The starting design is an 89-residue minibinder, modeled against a methyltransferase family protein from Nautiliaceae.

Target sequence: MIEEKIKWNEKYKTFTPKAPSILLDHIPSAKNKKALDLAGGLGTNAEALLNKGYDVTLIDISNVAISKIKNPKIKTICLDLDNYIIPQNEYDVIIIIKYFNLDLLKQIPKALKKGGYFAFEKIPKYKLTTEEFFEIFKDFETIFFTKEPFRFVGKIF

Starting binder sequence: MSSFERLASKSKSELAELLRREGYGENVETLLKVKNVKMILYIFADTLDEDDESVVDRLAKKQGGDEEAMKRFLRAILRIVKKYKARDQ

Predicted structure:
Amino acid sequence: MIEEKIKWNEKYKTFTPKAPSILLDHIPSAKNKKALDLAGGLGTNAEALLNKGYDVTLIDISNVAISKIKNPKIKTICLDLDNYIIPQNEYDVIIIIKYFNLDLLKQIPKALKKGGYFAFEKIPKYKLTTEEFFEIFKDFETIFFTKEPFRFVGKIF
Amino acid sequence: MSSFERLASKSKSELAELLRREGYGENVETLLKVKNVKMILYIFADTLDEDDESVVDRLAKKQGGDEEAMKRFLRAILRIVKKYKARDQ
């Protein structure tokens, strides 16, 4: 929504890039494969995926954050992820790092190609039980999981 | 790393040996059929305050197949999770 866009635009005026997520260490390098970075902010994780050889698309609500992404090889889309529908069977990798949207999580199993990877880290303020999470991701091989912070890397069968 | 985290890090073959060592070797066949055993370990660790049979029944129905064999397996796993969680206190 517009309030969320204004909030994140203000935050990104002063944010500096951070190190890529350690969760990406569990994602193999690739060639001719597609990656989607949902709510990717300043593009630090998108850059890491690009360096692993993926064709990378980043979506974020903040045009300020997107304007700070200097690498022209990262495809950027500025839009609100509320009610966003992820193209099915399109991506070899999807990441959602330090962002929470249950409707997006429920779409991940159908959005990934067979053998694709999902990396996720929840924002602490949102509640999600382990059982609720694995109801969505029951058909994934669990490669990495912690409860606190809530983090997951999995590969869909 | 906590005792539970060491349990959750085990491979299926290591879990099979643990089942045999703990007297639950009859459940190894079921263990080998379960796709995501790490999921089950983490769910049990997160639901220890709930009624054991309620959680077991709920998970067994989601797995399909031989429900009674699955419940026996899940009860064995839950006992092991409780043992390892107790070590962490």
């Amino acid at each position: 929504m517009i309030e969320e866009k204004i909030k994140w635009n203000e935050k990104y005026k002063t944010f500096t890039p951070k190190a890529p997520s350690i969760l990406l260490d569990h994602i193999p390098s690739a060639k001719n494969k597609k990656a989607l970075d949902l709510a990717g902010g300043l593009g630090t994780n998108a850059e890491a995926l690009l360096n692993k050889g993926y064709d990378v698309t980043l979506i974020d609500i903040s045009n300020v954050a997107i304007s700070k992404i200097k690498n022209p090889k990262i495809k950027t889309i500025c839009l609100d992820l509320d009610n966003y529908i992820i193209p099915q069977n399109e991506y070899d990798v999807i990441i959602i790092i330090k962002y929470f949207n249950l409707d997006l999580l429920k779409q991940i199993p159908k959005a990934l190609k067979k053998g694709g990877y999902f990396a996720f880290e929840k924002i602490p303020k949102y509640k999600l039980t382990t059982e609720e999470f694995f109801e969505i991701f029951k058909d994934f091989e669990t490669i990495f999981f912690t409860k606190e912070p809530f983090r997951f890397v999995g590969k869909i069968f | 790393m906590s005792s539970f985290e060491r349990l959750a890090s085990k491979s299926k073959s290591e879990l099979a040996e643990l089942l045999r060592r703990e007297g639950y070797g009859e459940n190894v066949e079921t263990l080998l059929k379960v796709k995501n055993v790490k999921m089950i370990l983490y769910i049990f660790a997160d639901t220890l305050d709930e009624d054991d049979e309620s959680v077991v029944d709920r998970l067994a129905k989601k797995q399909g197949g031989d429900e009674e064999a699955m419940k026996r397996f899940l009860r064995a796993i839950l006992r092991i999770v409780k043992k390892y969680k107790a070590r962490d206190q």

Every complex here is computed, so each binding outcome is a prediction rather than a measurement.

The binder lays helix 4 across the target. Its M39 rests on target F134 and K138, Y42 on target F145, and I43 on target T130 and E131, while D46 hydrogen bonds to target T130 and forms a salt bridge with target K147. In the preceding loop, binder K35 pairs with target D139, and N36 hydrogen bonds to the target's F140 backbone and T142. From helix 5, binder R58 and K62 reach an acidic patch formed by target E131 and E135.

Substitutions are always in the binder, and every residue numbered above 89 belongs to the target. Each mutant is built on the running best, initially the starting design, and compared with it.

What does M39E+D46R+L59M do?

Result: Predicted binding is greatly reduced. The mutant has no reliable pose, so only the old contacts offer clues. M39E puts a charge where methionine lay against target F134, and D46R turns the partner of target K147 into a like charge. Either could be costly, though neither is separated from L59M, at a helix 5 position that only grazed target E131.

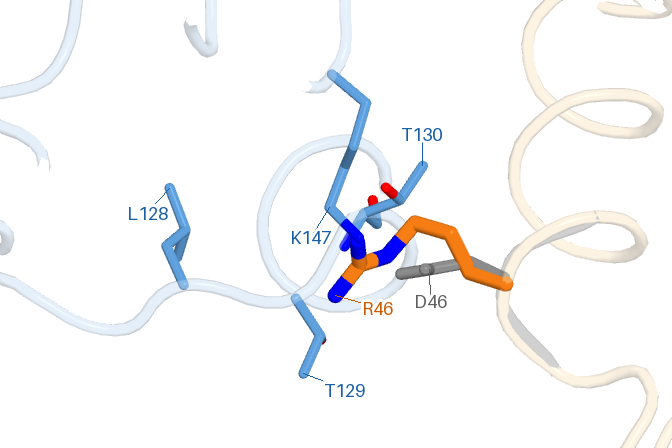
D46R laid onto the earlier pose, with the old side chain gray, the new one orange, and target residues including T130 and K147 blue. These views use one predicted model apiece and draw its polar contacts as dashes; some don't hold up in repeat predictions, and the text doesn't count them.

How does N36H+M39L+Y42V fare?

Result: It is predicted to bind far worse, and its placement on the target is uncertain. The substitutions alter the loop's hydrogen-bonding asparagine, reshape the side chain against target F134 and remove the ring against target F145. The blame cannot be divided among them.

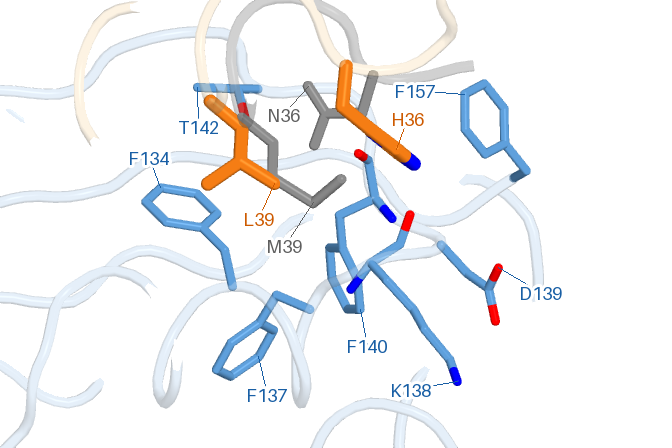
N36H and M39L beside target F134, K138, F140 and T142.

What happens with R58I alone?

Result: The substitution is predicted to be severely damaging, leaving no dependable model of the complex. Binder R58 formed a salt bridge from helix 5 to target E131. Isoleucine has neither the charge nor the reach to do that, which suggests that the pairing helps hold the binder in place.

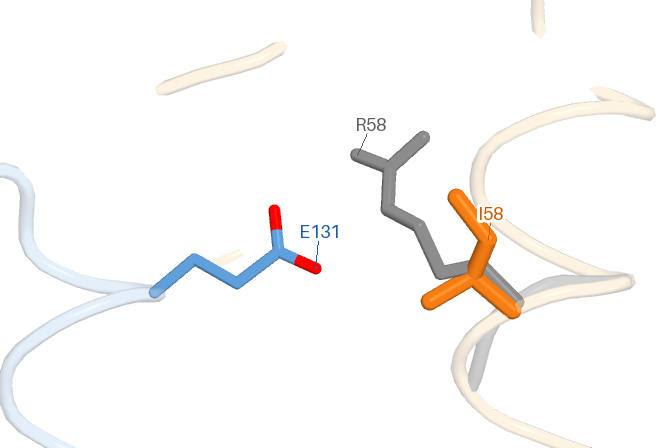
R58I laid onto the earlier pose, next to target E131.

What about K35R+K62R+A86E?

Result: Predicted binding is essentially unchanged, and the starting design stays the running best. Binder R35 keeps the salt bridge to target D139, and R62 keeps those to E131 and E135, so either positive side chain seems to serve. Position 86, in helix 6, has no lasting target contact before or after.

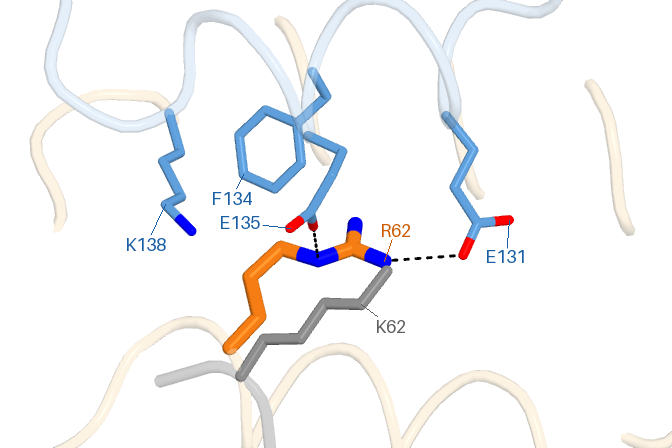
K62R with target E131, F134, E135 and K138.

What does Q63F change?

Result: It is predicted to bind better and becomes the running best. Glutamine at this helix 5 position made no consistent contact, whereas phenylalanine lies against target F134, plausibly burying more nonpolar surface. The interface also shifts. Binder N36 now meets F134, and M39 trades target K138 for F133 and F145, while Y42 and D46 lose their hydrogen bonds to the target backbone.

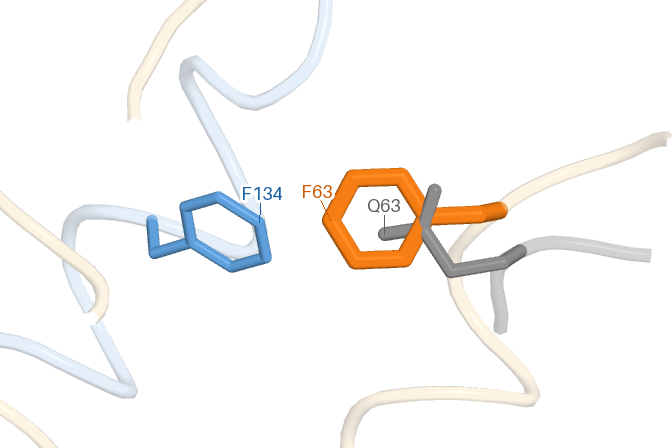
Q63F beside target F134.

Does R79E make a difference?

Result: The substitution is predicted to be tolerated, with no clear gain, and is not kept. Neither side chain at this helix 6 position stays in touch with the target, which probably explains why reversing the charge matters so little.

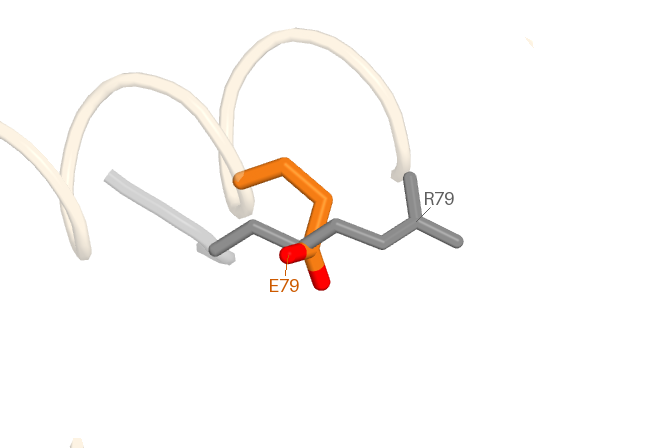
R79E, with no target residue near enough to draw.

How does M39F compare?

Result: Predicted binding is reduced. Phenylalanine touches the same target residues as methionine did: T130, F133, F134, F145 and F152. The contacts therefore do not explain the loss. One possibility is that a bulky, rigid ring fits poorly between helix 4 and the target, even in such aromatic surroundings.

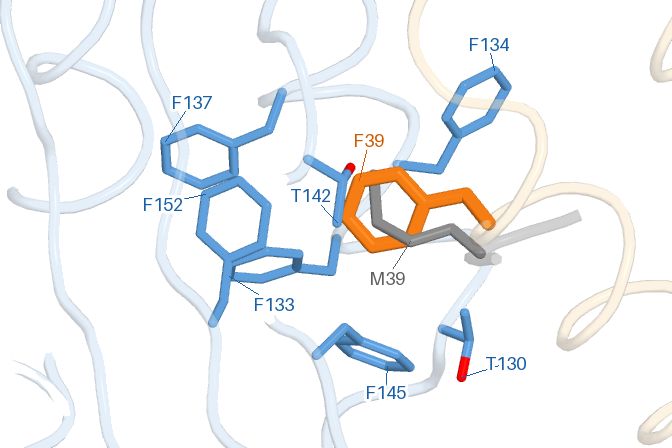
M39F among target T130, F133, F134, F145 and F152.

What comes of A45V?

Result: Predicted binding stays about level, and the running best stands. Although position 45 belongs to helix 4, neither alanine nor valine there engages the target steadily, so the added bulk appears to go unused.

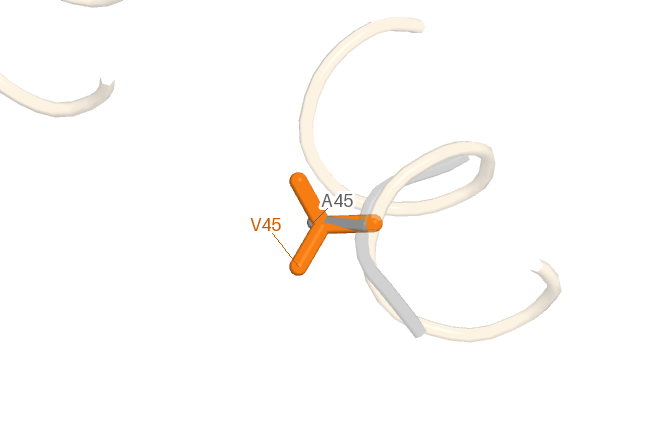
A45V, with no target residue close enough to show.

What is the effect of N36W+D46N+R58N?

Result: This is a large predicted loss, with no trustworthy pose. The new asparagines remove the charges that paired with target K147 and E131, while tryptophan replaces a loop residue that bonded to the backbone of target K138. Losing the salt bridges is a likely cause, in keeping with R58I, but no substitution is isolated here.

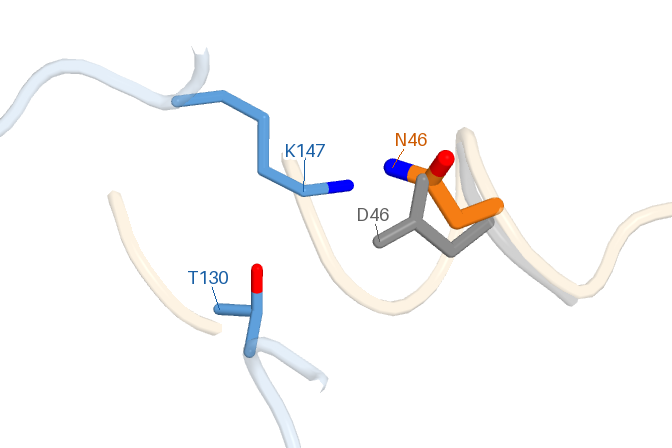
D46N laid onto the earlier pose, near target T130 and K147.

And N36W+K62R+F63V?

Result: The combination is predicted to be tolerated, about equal to the running best, and is not carried forward. Binder W36 loses the hydrogen bond to the K138 backbone, but W36, R62 and V63 all contact target F134, joined by binder I40 and L59. R62 also adds a salt bridge to target E131. These gains may offset the missing bond, and they suggest that tryptophan at position 36 can be accommodated in some settings.

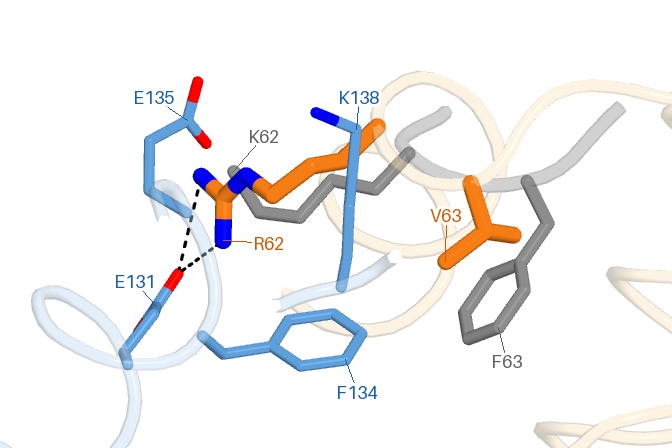
K62R and F63V with target E131, F134, E135 and K138.

What follows from Y42R?

Result: The mutant is predicted to bind much worse. From helix 4, tyrosine covered target T130, F145 and K147, and arginine retains only F145. A ring probably suits this surface better than a flexible positive side chain near K147. A salt bridge regained between binder K35 and target D139 does not make up the difference.

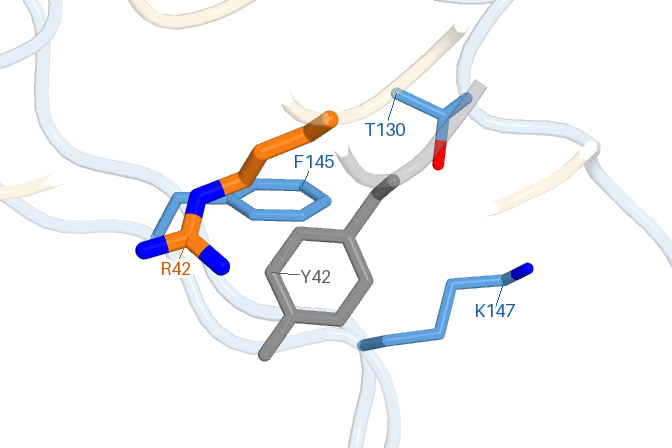
Y42R beside target T130, F145 and K147.

Where does N36G+M39V+K62R land?

Result: Predicted binding falls sharply, and no convincing pose emerges. K62R has appeared in tolerated mutants, so suspicion falls on its companions. Glycine removes the side chain that met target F134 and K138 and may loosen the loop, while beta-branched valine may sit awkwardly in helix 4 against the target's aromatic patch.

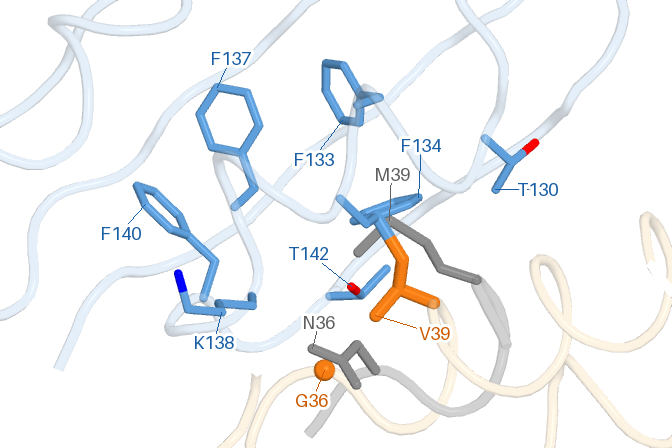
M39V and N36G near target F133, F134, K138 and F140.

What does K35D do?

Result: It is predicted to bind worse. The loop keeps its backbone hydrogen bond with target T142, but the side chain leaves target F157 for E141. A short acidic residue is probably a poor match for a stretch that already carries the negative charges of D139 and E141.

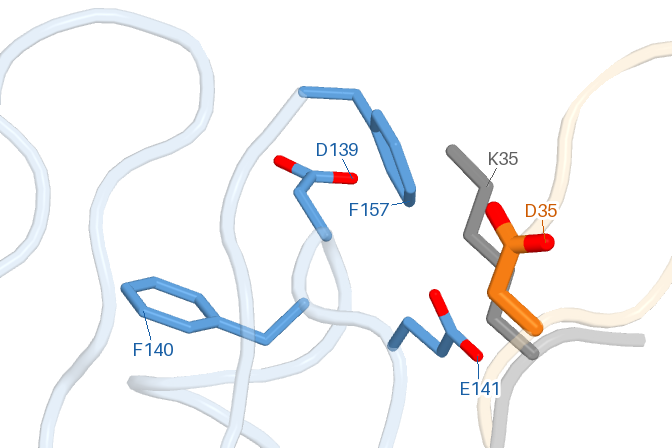
K35D with target D139, F140, E141 and F157.

How does D46F turn out?

Result: The substitution is predicted to be highly damaging. Phenylalanine leans on target F145 and K147 but cannot reproduce aspartate's salt bridge to K147. Binder Y42 also loses its packing against K147, as does R58 against E131. Despite new contacts in the binder's loop, nonpolar bulk seems a poor exchange for this charge pair.

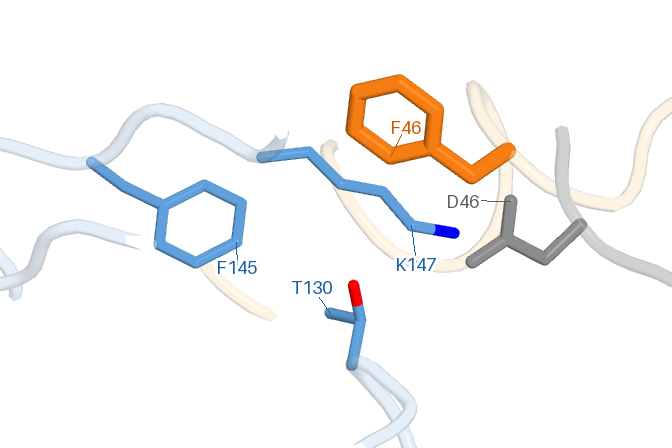
D46F beside target T130, F145 and K147.

What happens with K35E+N36I+R58K?

Result: A large predicted loss follows, and the binder cannot be placed with confidence. K35E brings negative charge toward the same acidic stretch as K35D, and N36I removes a side chain able to bond to the target backbone. R58K keeps its charge but has less reach toward target E131. Any of them could contribute.

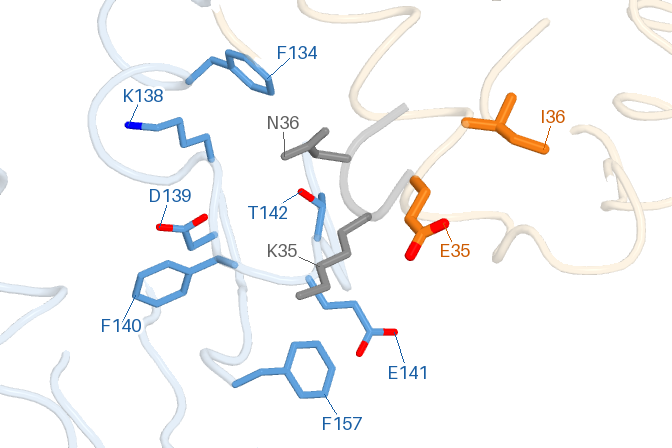
K35E and N36I laid onto the earlier pose, near target K138, D139, E141 and F157.

How does K10M+M39G+R79E fare?

Result: Predicted binding is greatly improved, and all three substitutions enter the running best. Glycine gives up methionine's broad contact with the aromatic patch and only brushes target F134 and T142. Meanwhile, binder K35 gains a salt bridge to target D139, and N36 a hydrogen bond to the F137 backbone. Binder N36 and K62 come away from F134, and Y42 from K147.

Position 10, in a loop, and position 79 make no sustained target contact, and R79E alone changed little. That makes M39G the likeliest contributor, though it is never tested alone. Having no side chain there may let the binder settle into a position that suits its polar contacts, an option that phenylalanine, leucine, valine and glutamate would not offer.

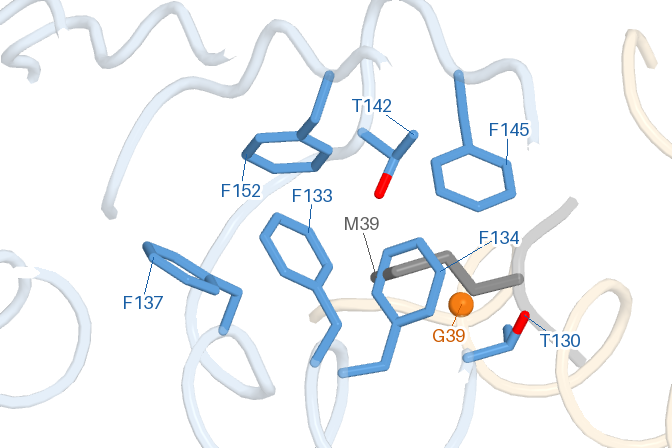
M39G among target F133, F134, T142, F145 and F152.

What is the effect of N36L?

Result: This mutant is predicted to bind far worse. In the running best, binder N36 hydrogen bonds to target T142 and the backbone of F137 and F140. Leucine can only rest against F134 and K138, and neighboring binder K35 loses its salt bridge to D139. The amide appears to anchor the loop in this arrangement. Tryptophan was tolerated earlier, but with M39 present and other substitutions that may have compensated.

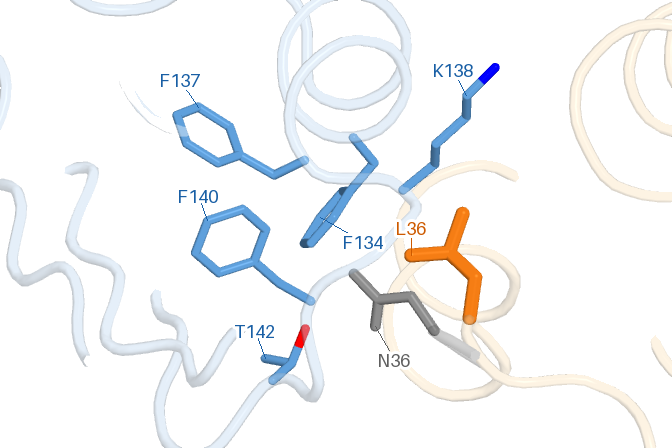
N36L with target F134, F137, K138, F140 and T142.

What about K35G+Y42F+D46N?

Result: Predicted binding is strongly reduced, so the running best is retained. Binder F42 preserves tyrosine's packing against target F134 and F145. G35, however, loses the salt bridge to target D139, and N46 loses both the salt bridge to K147 and the hydrogen bond to T130. Those polar losses are the more plausible cause, although Y42F is not tested separately.

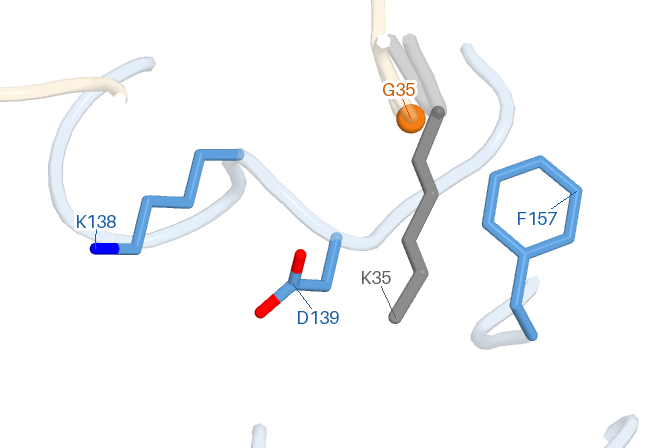
K35G near target K138, D139 and F157.

The best design overall is the starting binder with K10M+M39G+Q63F+R79E. It is predicted to bind far better than the start, and its interface is modeled with confidence.

Final binder sequence: MSSFERLASMSKSELAELLRREGYGENVETLLKVKNVKGILYIFADTLDEDDESVVDRLAKKFGGDEEAMKRFLRAILEIVKKYKARDQ

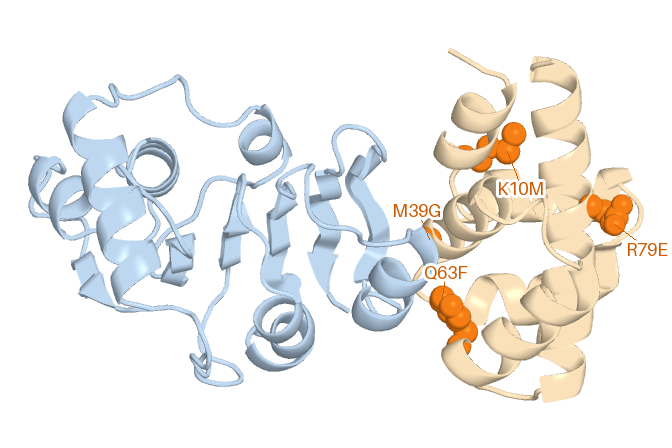
The final complex, with the target pale blue, the binder pale orange and the side chains that differ from the start as orange spheres.

For this target, the predictions favor matched charges and hydrogen bonds around a modest nonpolar center. The binder does best with a positive residue at 35 for target D139, aspartate at 46 for T130 and K147, arginine at 58 for E131, and lysine or arginine at 62 for E131 and E135. Asparagine at 36 ties the loop to the target backbone.

In the center, the favored design has an aromatic ring at 42 against target F134 and F145, supported by binder I43, and glycine at 39, where leaving room seems better than filling it. Phenylalanine at 63 is predicted to be advantageous over glutamine, though its partner shifts from target F134 to K138 in the final design. The predictions argue against an acidic residue at 35, leucine at 36, a ring at 39, arginine at 42, and trading the salt bridges at 46 or 58 for nonpolar side chains.